Client: The target is molybdopterin adenylyltransferase: MNLECRTEDFAESETLARIGVLVVSDRASAGVYEDKGGAAVTDFLKKVICSNWIIISKIVPDGAESVASALIELSDGEGCDLILTTGGTGPSPRDLTPEGTQMVISRELPGFGELMRRVSLDQVPTAILSRQMAGTRDRSLIVNLPGRPSAIEICLNAIFPAIPYCLDLIGARRIEVNSDVCKAFRPGA

The starting antibody Fv is: VH: EVQLVQSGAEVKKPGSSVKVSCKASGGTSNSLTSSWVRQAPGQGLEWMGVIILVVGSTDYAQKFQGRVTITADESTSTAYMELSSLRSEDTAVYYCARSKGGLAYYILSYWGQGTLVTVSS VL: NFMLTQPHSVSESPGKTVTISCTRSSGSIDYNSVQWYQQRPGSAPTTVIYRDSERPSGVPDRFSGSIDSSSNSASLTISGLKTEDEADYYCQSVDRKLLEAVFGGGTKLTVL

Predicted starting complex, target first:
């Protein structure tokens, strides 16, 4: 199947959407575990986004302060428009990605976490143990994703249709999606 | 409301170092970053760098890379800026600043009173 | 590396309106928040505008900020000028390549 996106010329590098992928894992950051969550997020983004964009990847240990610091670096320093985290969303003592996220956002968007848990319940009853959240910091949308690759794909398929319009509303750089893969919704279109 | 109180004025010789302190109080905004800005006499504002307080990671302006060190002591709510290899051009008022919670670290919400550092032979 | 260019000085009478420009020399002004700081003589700066147009609590609504994409510039507008508005005004944005905050050169506002 030949999939084409309608794209405009994005010649200037600063007009490119910047997407942060934050892997949160003690074992992955120590190099003792091959991270598959970050790859799953990256593969999804390459499939769905047809406008020009760049990826900025980071791996950090679990912990609220570790996550908060990385989110500040990605949002404030690197200027990411969208930041997707993977890992650290369960109920274990070291699973503190939501707490780190809460430290740095100015406005919570609870619908993301609600929808991700709802669609995951169709797969497994333990989905209610997930503590994923989302919110905005300045011109960045931050969304927590689970650590497992199959769960990441399910969650992103559910939430990604709302992301391009959210980025428009917060003044972030615009992204366009492949409509054969993802039906992004912008009101009045 | 966050209040930032800096250490007193200093007179230094060329080639020496200065360390300015900035103590925060009233931190109901839960500020996560501390930035440093300087202003030479009769001149504009110049950003020097930032520290992310919870882990101590720093980012410095290229002009000061290698001469500036920003640190923090969370037990005393105090940030420090040390500038080494001082020159007469480093004569300035040095300000600390912090961002209100949820705002990017370059949005400087709270400012200290400033510390005059004079570098003269 | 980019510069933020401001007029060196502006003056206007009490009760009138003044606009201070801030032009970005390269790269787009649209994608990085612009802040405005007021500095009265002998005092530390204070924030009067952040995120292009937001006012901190306690800043009067006669202070406003705007962006003009076509001229690649930001503006601070002060209406109903008061003598207490006499100060230096600095715009500020971010250089994403260097990961640095950048200030404009400053504008001295005189209220005659």
């Amino acid at each position: 199947m030949n999939l084409e996106c309608r794209t405009e010329d994005f010649a200037e590098s600063e007009t490119l959407a910047r997407i942060g992928v934050l892997v949160v894992s003690d074992r992955a950051s120590a190099g003792v575990y091959e991270d598959k969550g970050g790859a799953a997020v990256t593969d999804f983004l390459k499939k769905v986004i047809c406008s020009n964009w760049i990826i900025i990847s980071k791996i950090v240990p679990d912990g609220a302060e570790s996550v908060a610091s990385a989110l500040i670096e990605l949002s404030d320093g690197e200027g990411c428009d969208l930041i997707l985290t993977t890992g650290g969303t369960g109920p274990s003592p070291r699973d503190l990605t939501p707490e780190g996220t809460q430290m740095v956002i100015s406005r919570e968007l609870p619908g993301f976490g609600e929808l991700m848990r709802r669609v995951s319940l169709d797969q497994v009853p333990t989905a209610i143990l997930s503590r994923q959240m989302a919110g905005t910091r300045d011109r960045s949308l931050i969304v927590n994703l689970p650590g497992r690759p199959s769960a990441i794909e399910i969650c992103l398929n559910a939430i990604f249709p709302a992301i391009p319009y959210c980025l428009d509303l917060i003044g972030a750089r615009r992204i366009e999606v492949n409509s054969d893969v993802c039906k992004a919704f912008r009101p009045g279109a | 409301e966050v209040q930032l109180v800096q250490s007193g004025a200093e007179v230094k010789k060329p080639g020496s170092s200065v360390k300015v302190s900035c103590k925060a109080s009233g931190g109901t905004s839960n500020s996560l970053t501390s930035s440093w800005v300087r202003q030479a006499p009769g001149q504009g504002l110049e950003w020097m760098g930032v520290i992310i307080l919870v882990v101590g990671s720093t980012d410095y302006a290229q002009k000061f890379q290698g001469r500036v060190t920003i640190t923090a002591d969370e037990s005393t709510s105090t940030a420090y800026m040390e500038l080494s290899s001082l020159r007469s051009e480093d004569t300035a008022v040095y300000y600390c600043a912090r961002s209100k919670g949820g705002l990017a670290y370059y949005i400087l919400s709270y400012w200290g009173q400033g510390t005059l550092v004079t570098v003269s032979s | 590396n980019f510069m933020l260019t401001q007029p060196h000085s502006v003056s206007e009478s009490p009760g009138k309106t003044v606009t201070i420009s801030c032009t970005r020399s390269s790269g787009s002004i649209d994608y990085n928040s612009v802040q405005w700081y007021q500095q009265r003589p002998g005092s530390a700066p204070t924030t009067v505008i952040y995120r292009d147009s937001e006012r901190p609590s306690g800043v009067p609504d006669r202070f406003s900020g705007s962006i003009d994409s076509s001229s690649n510039s930001a503006s601070l507008t002060i209406s109903g000028l008061k003598t207490e508005d006499e100060a230096d005004y600095y715009c500020q944005s971010v250089d994403r390549k260097l990961l640095e905050a950048v200030f404009g050169g400053g504008t001295k506002l005189t209220v005659l």

Consultant: Every structure and binding effect discussed here is a computational prediction, not a measurement.

Client: Numbering sequentially along each chain, heavy G101 in CDR-H3 has no steady target contact. What verdict would you give G101K?

Consultant: Favourable; predicted binding goes up, and this variant becomes the reference. The lysine hydrogen-bonds to the backbone of target Q102 and rests against M103. It probably helps by reaching surface that glycine, lacking a side chain, cannot.

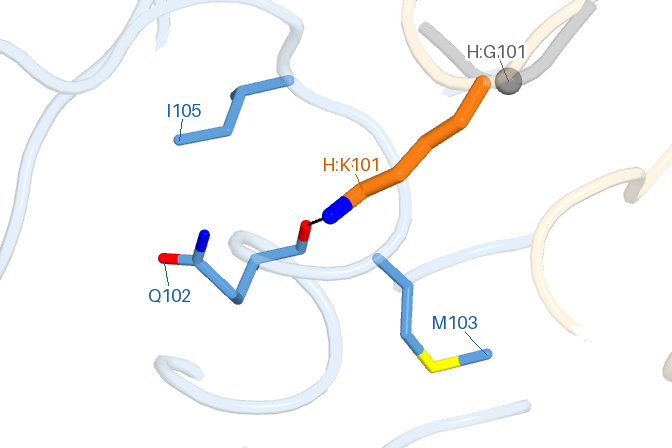
Heavy G101K near target Q102, M103 and I105, with the old side chain gray, the new one orange and target residues blue. In every panel, a dashed line is a polar contact in that particular model; the text goes by what most predictions agree on, which may be fewer bonds.

Client: Heavy A104 sits against target D76 and D138, and light S33 in CDR-L1 hydrogen-bonds to that same D138. Suppose heavy A104Y and light S33Y were introduced. What would happen?

Consultant: Binding would probably weaken sharply, so the reference stays. No reliable bound arrangement emerges. Two bulky rings may crowd the area around target D138, though neither can be blamed individually.

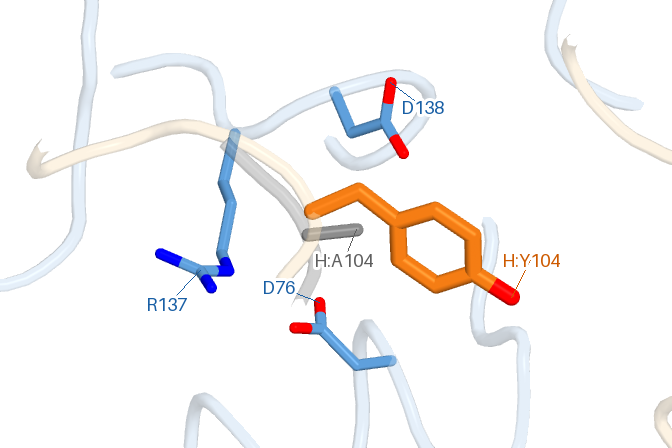
Heavy A104Y with target D76, R137 and D138.

Client: Light R96 in CDR-L3 bonds to the target's S75 backbone, touches G79 and lies near the like-charged R173. Light R96I plus light S33R, again replacing that partner of target D138: good idea or bad?

Consultant: Bad idea; predicted binding drops steeply, and both are discarded. The complex cannot be modelled with confidence. Arginine may be too large at light 33, or isoleucine may cost a useful hydrogen bond.

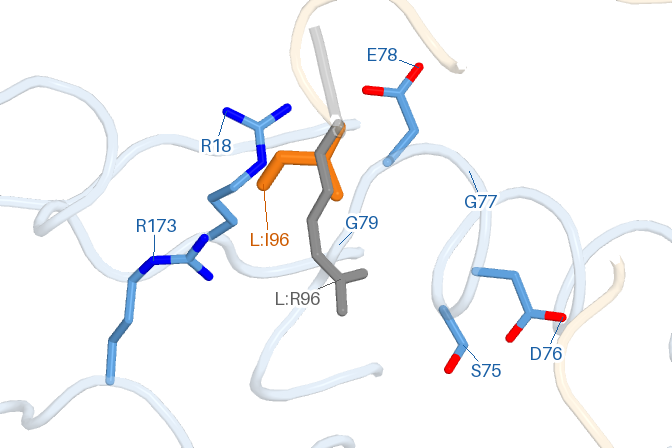
Light R96I with target S75, D76, G79 and R173.

Client: Light L99 in CDR-L3 touches target G77. Is L99K better, worse or the same as the reference?

Consultant: Better, by prediction, making it the new reference. Lysine keeps that contact and adds a salt bridge to target E78. The charge pairing likely outweighs the loss of light S33's bond to target D138.

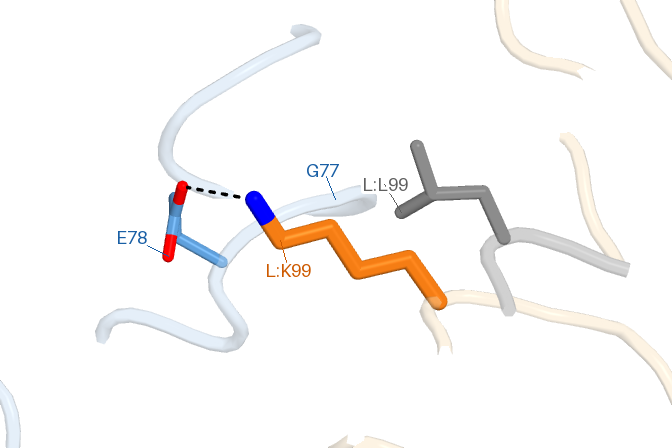
Light L99K with target G77 and E78.

Client: Heavy K101 engages the target's Q102 backbone and M103. Is K101F worth pursuing?

Consultant: Not for binding; the prediction is essentially unchanged, so lysine stays. The ring covers target M103, V104 and I105, while other contacts come and go. Broader packing may offset the missing hydrogen bond.

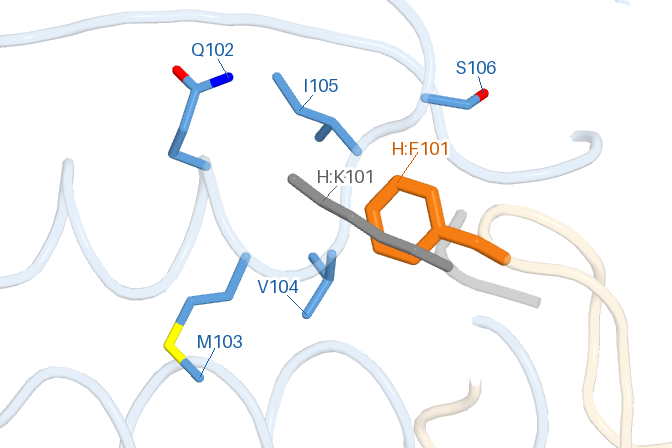
Heavy K101F with target Q102 through S106.

Client: Heavy S57 in CDR-H2 hydrogen-bonds to target S69 and E73. Your verdict on S57N?

Consultant: Neutral; computed binding is flat, and serine remains. Asparagine makes both bonds and also leans on target E73, so either small polar residue seems to serve this helix.

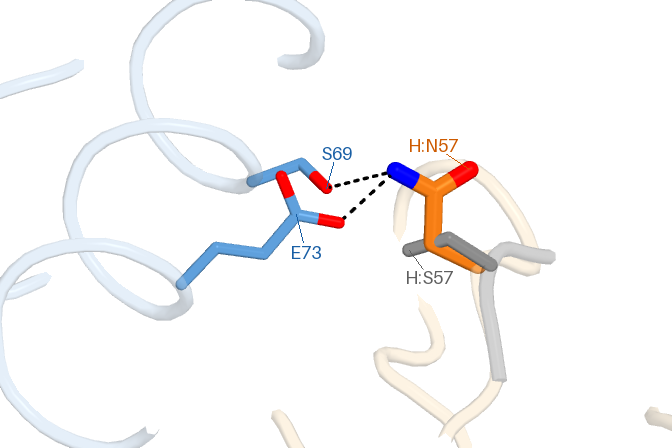
Heavy S57N with target S69 and E73.

Client: Light R51 in CDR-L2 lies against target D138 and forms a salt bridge with it. What would happen with R51Y?

Consultant: Probably little change in binding, so arginine stays. Tyrosine bonds to the backbones of target D138 and I170 and contacts D138 and R139. That may compensate for losing the bridge, along with hydrogen bonds from heavy K101 and light S33.

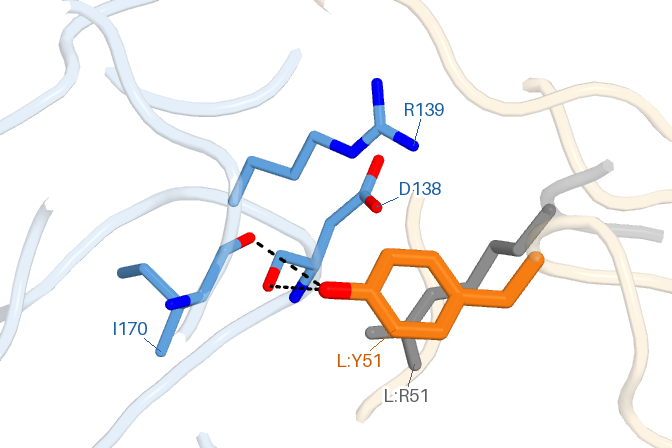
Light R51Y with target D138, R139 and I170.

Client: Light N32 in CDR-L1 hydrogen-bonds to target E14. N32Q: good idea or bad?

Consultant: Neither, really. Predicted binding holds steady, as does the reference. The longer amide loses that bond and only grazes target R139 and R173. New contacts from light R96 to target G77 and E78 may balance this.

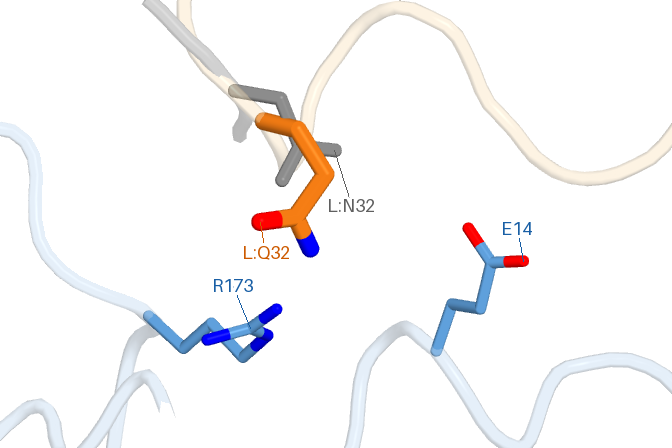
Light N32Q with target E14 and R173.

Client: Heavy G102 skims target V104 through S106, R137 and D138, while light Y31 rests on target R173. Is heavy G102N with light Y31E better, worse or the same?

Consultant: About the same, as modelled, and neither is kept. Asparagine settles against target S106, but glutamate forms no salt bridge despite the nearby target R139 and R173. A gain and a loss could be cancelling, or both changes could be minor.

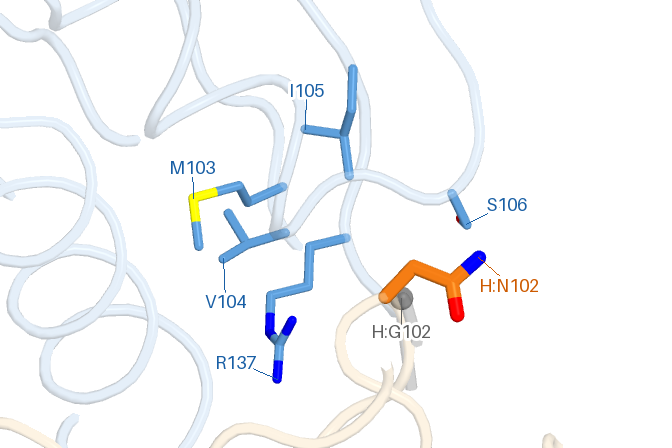
Heavy G102N with target M103 through S106 and R137.

Client: Back to light R51 and its salt bridge with target D138. Is R51N worth pursuing?

Consultant: Not for binding, which is predicted to stay level; the reference stands. Asparagine hardly reaches target D138. Together with the tyrosine variant, this suggests the bridge is dispensable.

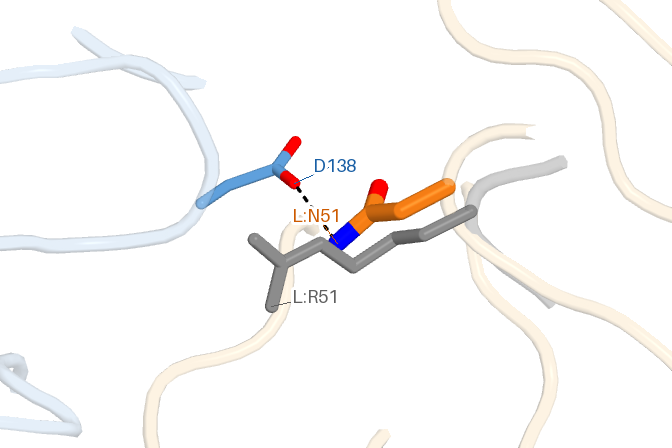
Light R51N with target D138.

Client: Heavy T33 in CDR-H1 touches target I72, and heavy K101 meets target Q102 and M103. What is your verdict on heavy T33I with heavy K101I?

Consultant: Unfavourable; predicted binding goes down, so both are dropped. Heavy I33 still touches target I72, but heavy I101 loses the hydrogen bond and scarcely meets target M103. Heavy L32 and I52 also lose contact with target I72 and E73, respectively. Isoleucine may lack the reach of lysine or phenylalanine at 101, or disturb its neighbours at 33.

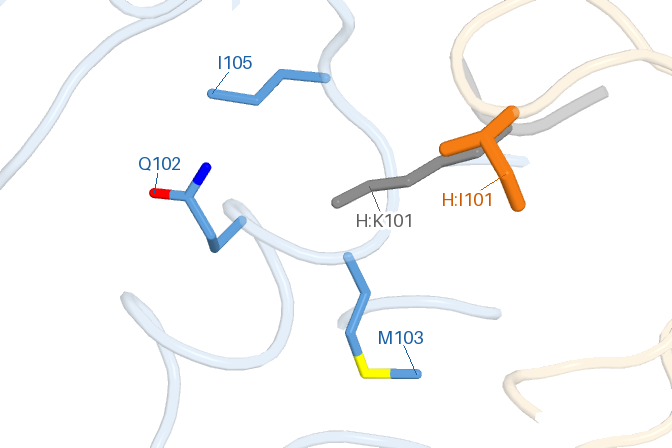
Heavy K101I with target Q102, M103 and I105.

Client: Light G27 in CDR-L1 just brushes target E14. Suppose G27A were introduced?

Consultant: Expect little change in binding; glycine stays. The added methyl rests on target E14, apparently too small a contact to matter.

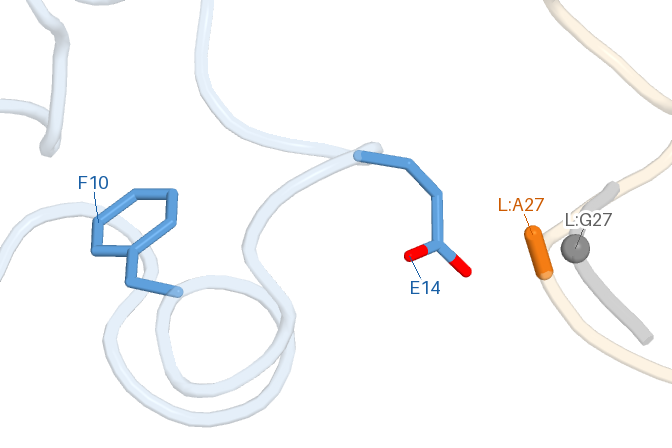
Light G27A with target F10 and E14.

Client: Heavy V55 in CDR-H2 contacts target E65 and S69, and heavy A104 contacts target D76 and D138. V55S with A104S: good idea or bad?

Consultant: Good idea; predicted affinity rises, and this becomes the reference. Heavy S55 hydrogen-bonds to target S69, taking over from heavy S57, while heavy S104 sits against target D138. Small hydroxyl side chains plausibly suit these polar, acidic surroundings, but the credit belongs to the pair.

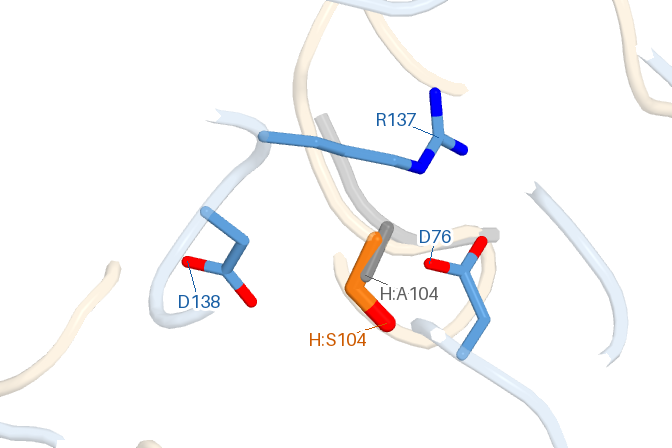
Heavy A104S with target D76, R137 and D138.

Client: Light Y31 now lies against target T15 and R173. Is Y31W better, worse or the same?

Consultant: The same in predicted binding, so tyrosine remains. Tryptophan keeps target R173 and trades T15 for A172, seemingly an even exchange.

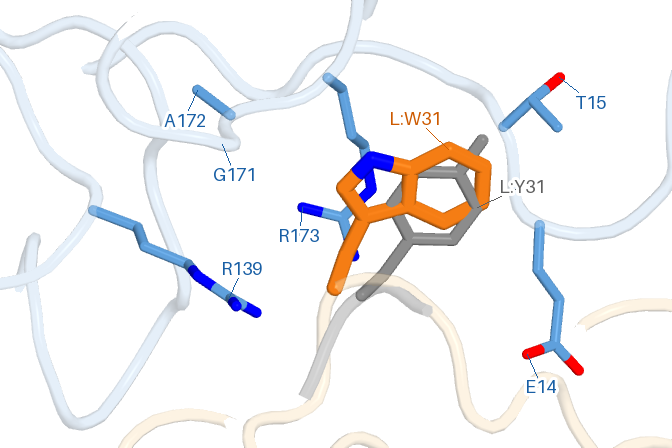
Light Y31W with target T15, A172 and R173.

Client: Light S33 now only grazes target D138 and R139. Is S33T worth pursuing?

Consultant: Not for binding; it is computed to be about equal, and serine stays. Threonine contacts target R139, and light D30 regains a backbone bond to that residue. There appears to be room for a methyl, but little reward.

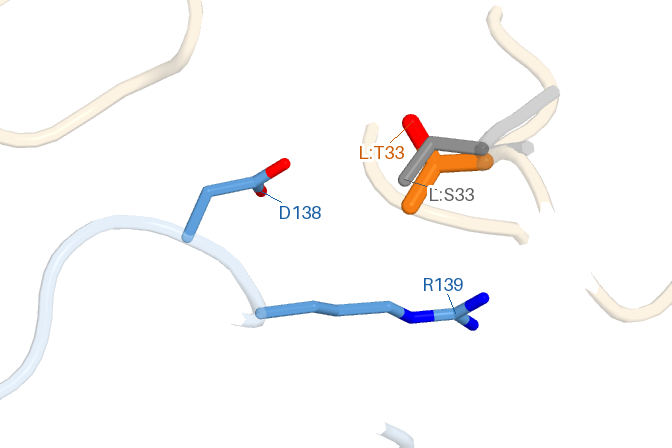
Light S33T with target D138 and R139.

Client: Heavy G102 now shares a backbone-to-backbone hydrogen bond with target D138. Your verdict on G102A?

Consultant: Neutral; modelled binding is flat, so glycine stays. Alanine preserves the bond and touches target S106 as neighbouring contacts reshuffle. A main-chain bond needs no particular side chain, which may explain the tolerance.

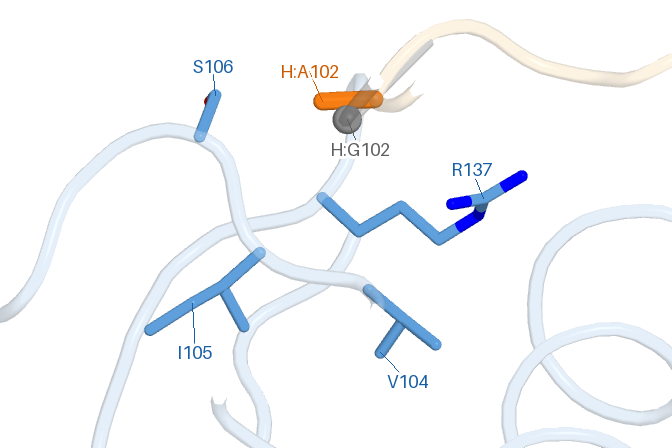
Heavy G102A with target V104, I105, S106 and R137.

Client: Heavy I107 in CDR-H3 has only a glancing contact with target D138. What would I107V do?

Consultant: Probably very little to binding, and it is not adopted. The shorter valine makes no lasting target contact, suggesting this position is peripheral.

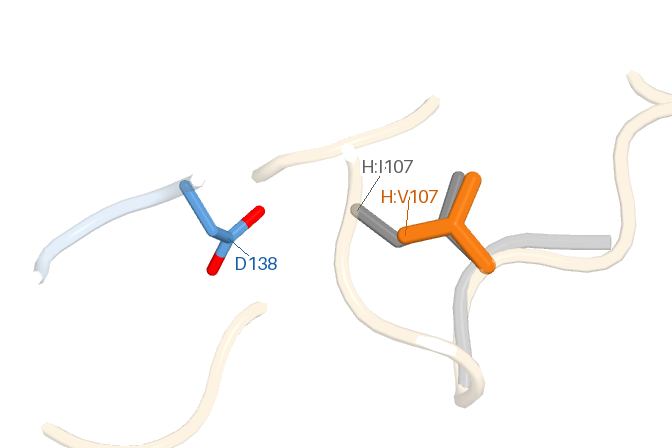
Heavy I107V with target D138.

Client: Which design is best overall?

Consultant: The one carrying heavy V55S, G101K and A104S with light L99K. It is predicted to bind far better than the start, with a confidently modelled interface: VH: EVQLVQSGAEVKKPGSSVKVSCKASGGTSNSLTSSWVRQAPGQGLEWMGVIILVSGSTDYAQKFQGRVTITADESTSTAYMELSSLRSEDTAVYYCARSKKGLSYYILSYWGQGTLVTVSS VL: NFMLTQPHSVSESPGKTVTISCTRSSGSIDYNSVQWYQQRPGSAPTTVIYRDSERPSGVPDRFSGSIDSSSNSASLTISGLKTEDEADYYCQSVDRKLKEAVFGGGTKLTVL

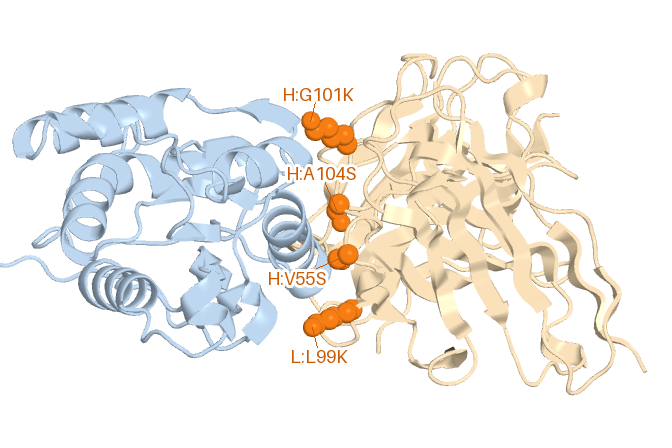
The whole final complex, with the target pale blue, the binder pale orange and side chains that differ from the start as orange spheres.

Client: What does this target want from a binder?

Consultant: The predictions favour a long side chain at heavy 101 that reaches target M103, either lysine or phenylalanine, and a positive charge at light 99 beside target E78. They also favour serines at heavy 55 and 104, taken together, and accept serine or asparagine at heavy 57 facing target E73.

Around these, heavy L32, I52 and Y105 supply hydrophobic packing against target I72, the CDR-H3 backbone bonds to target D76, R137 and D138, and light D52 pairs with target R139. Those four side chains are never varied, so their importance is inferred from contacts alone.

The predictions argue against bulky replacements around light 33, heavy 104 and target D138, and caution against losing light R96 or placing isoleucines at heavy 33 and 101, though each warning rests on paired changes. Light 27, 31, 32 and 51 and heavy 102 and 107 tolerate the changes tried without a predicted gain, so an extra contact alone is no reason to expect tighter binding.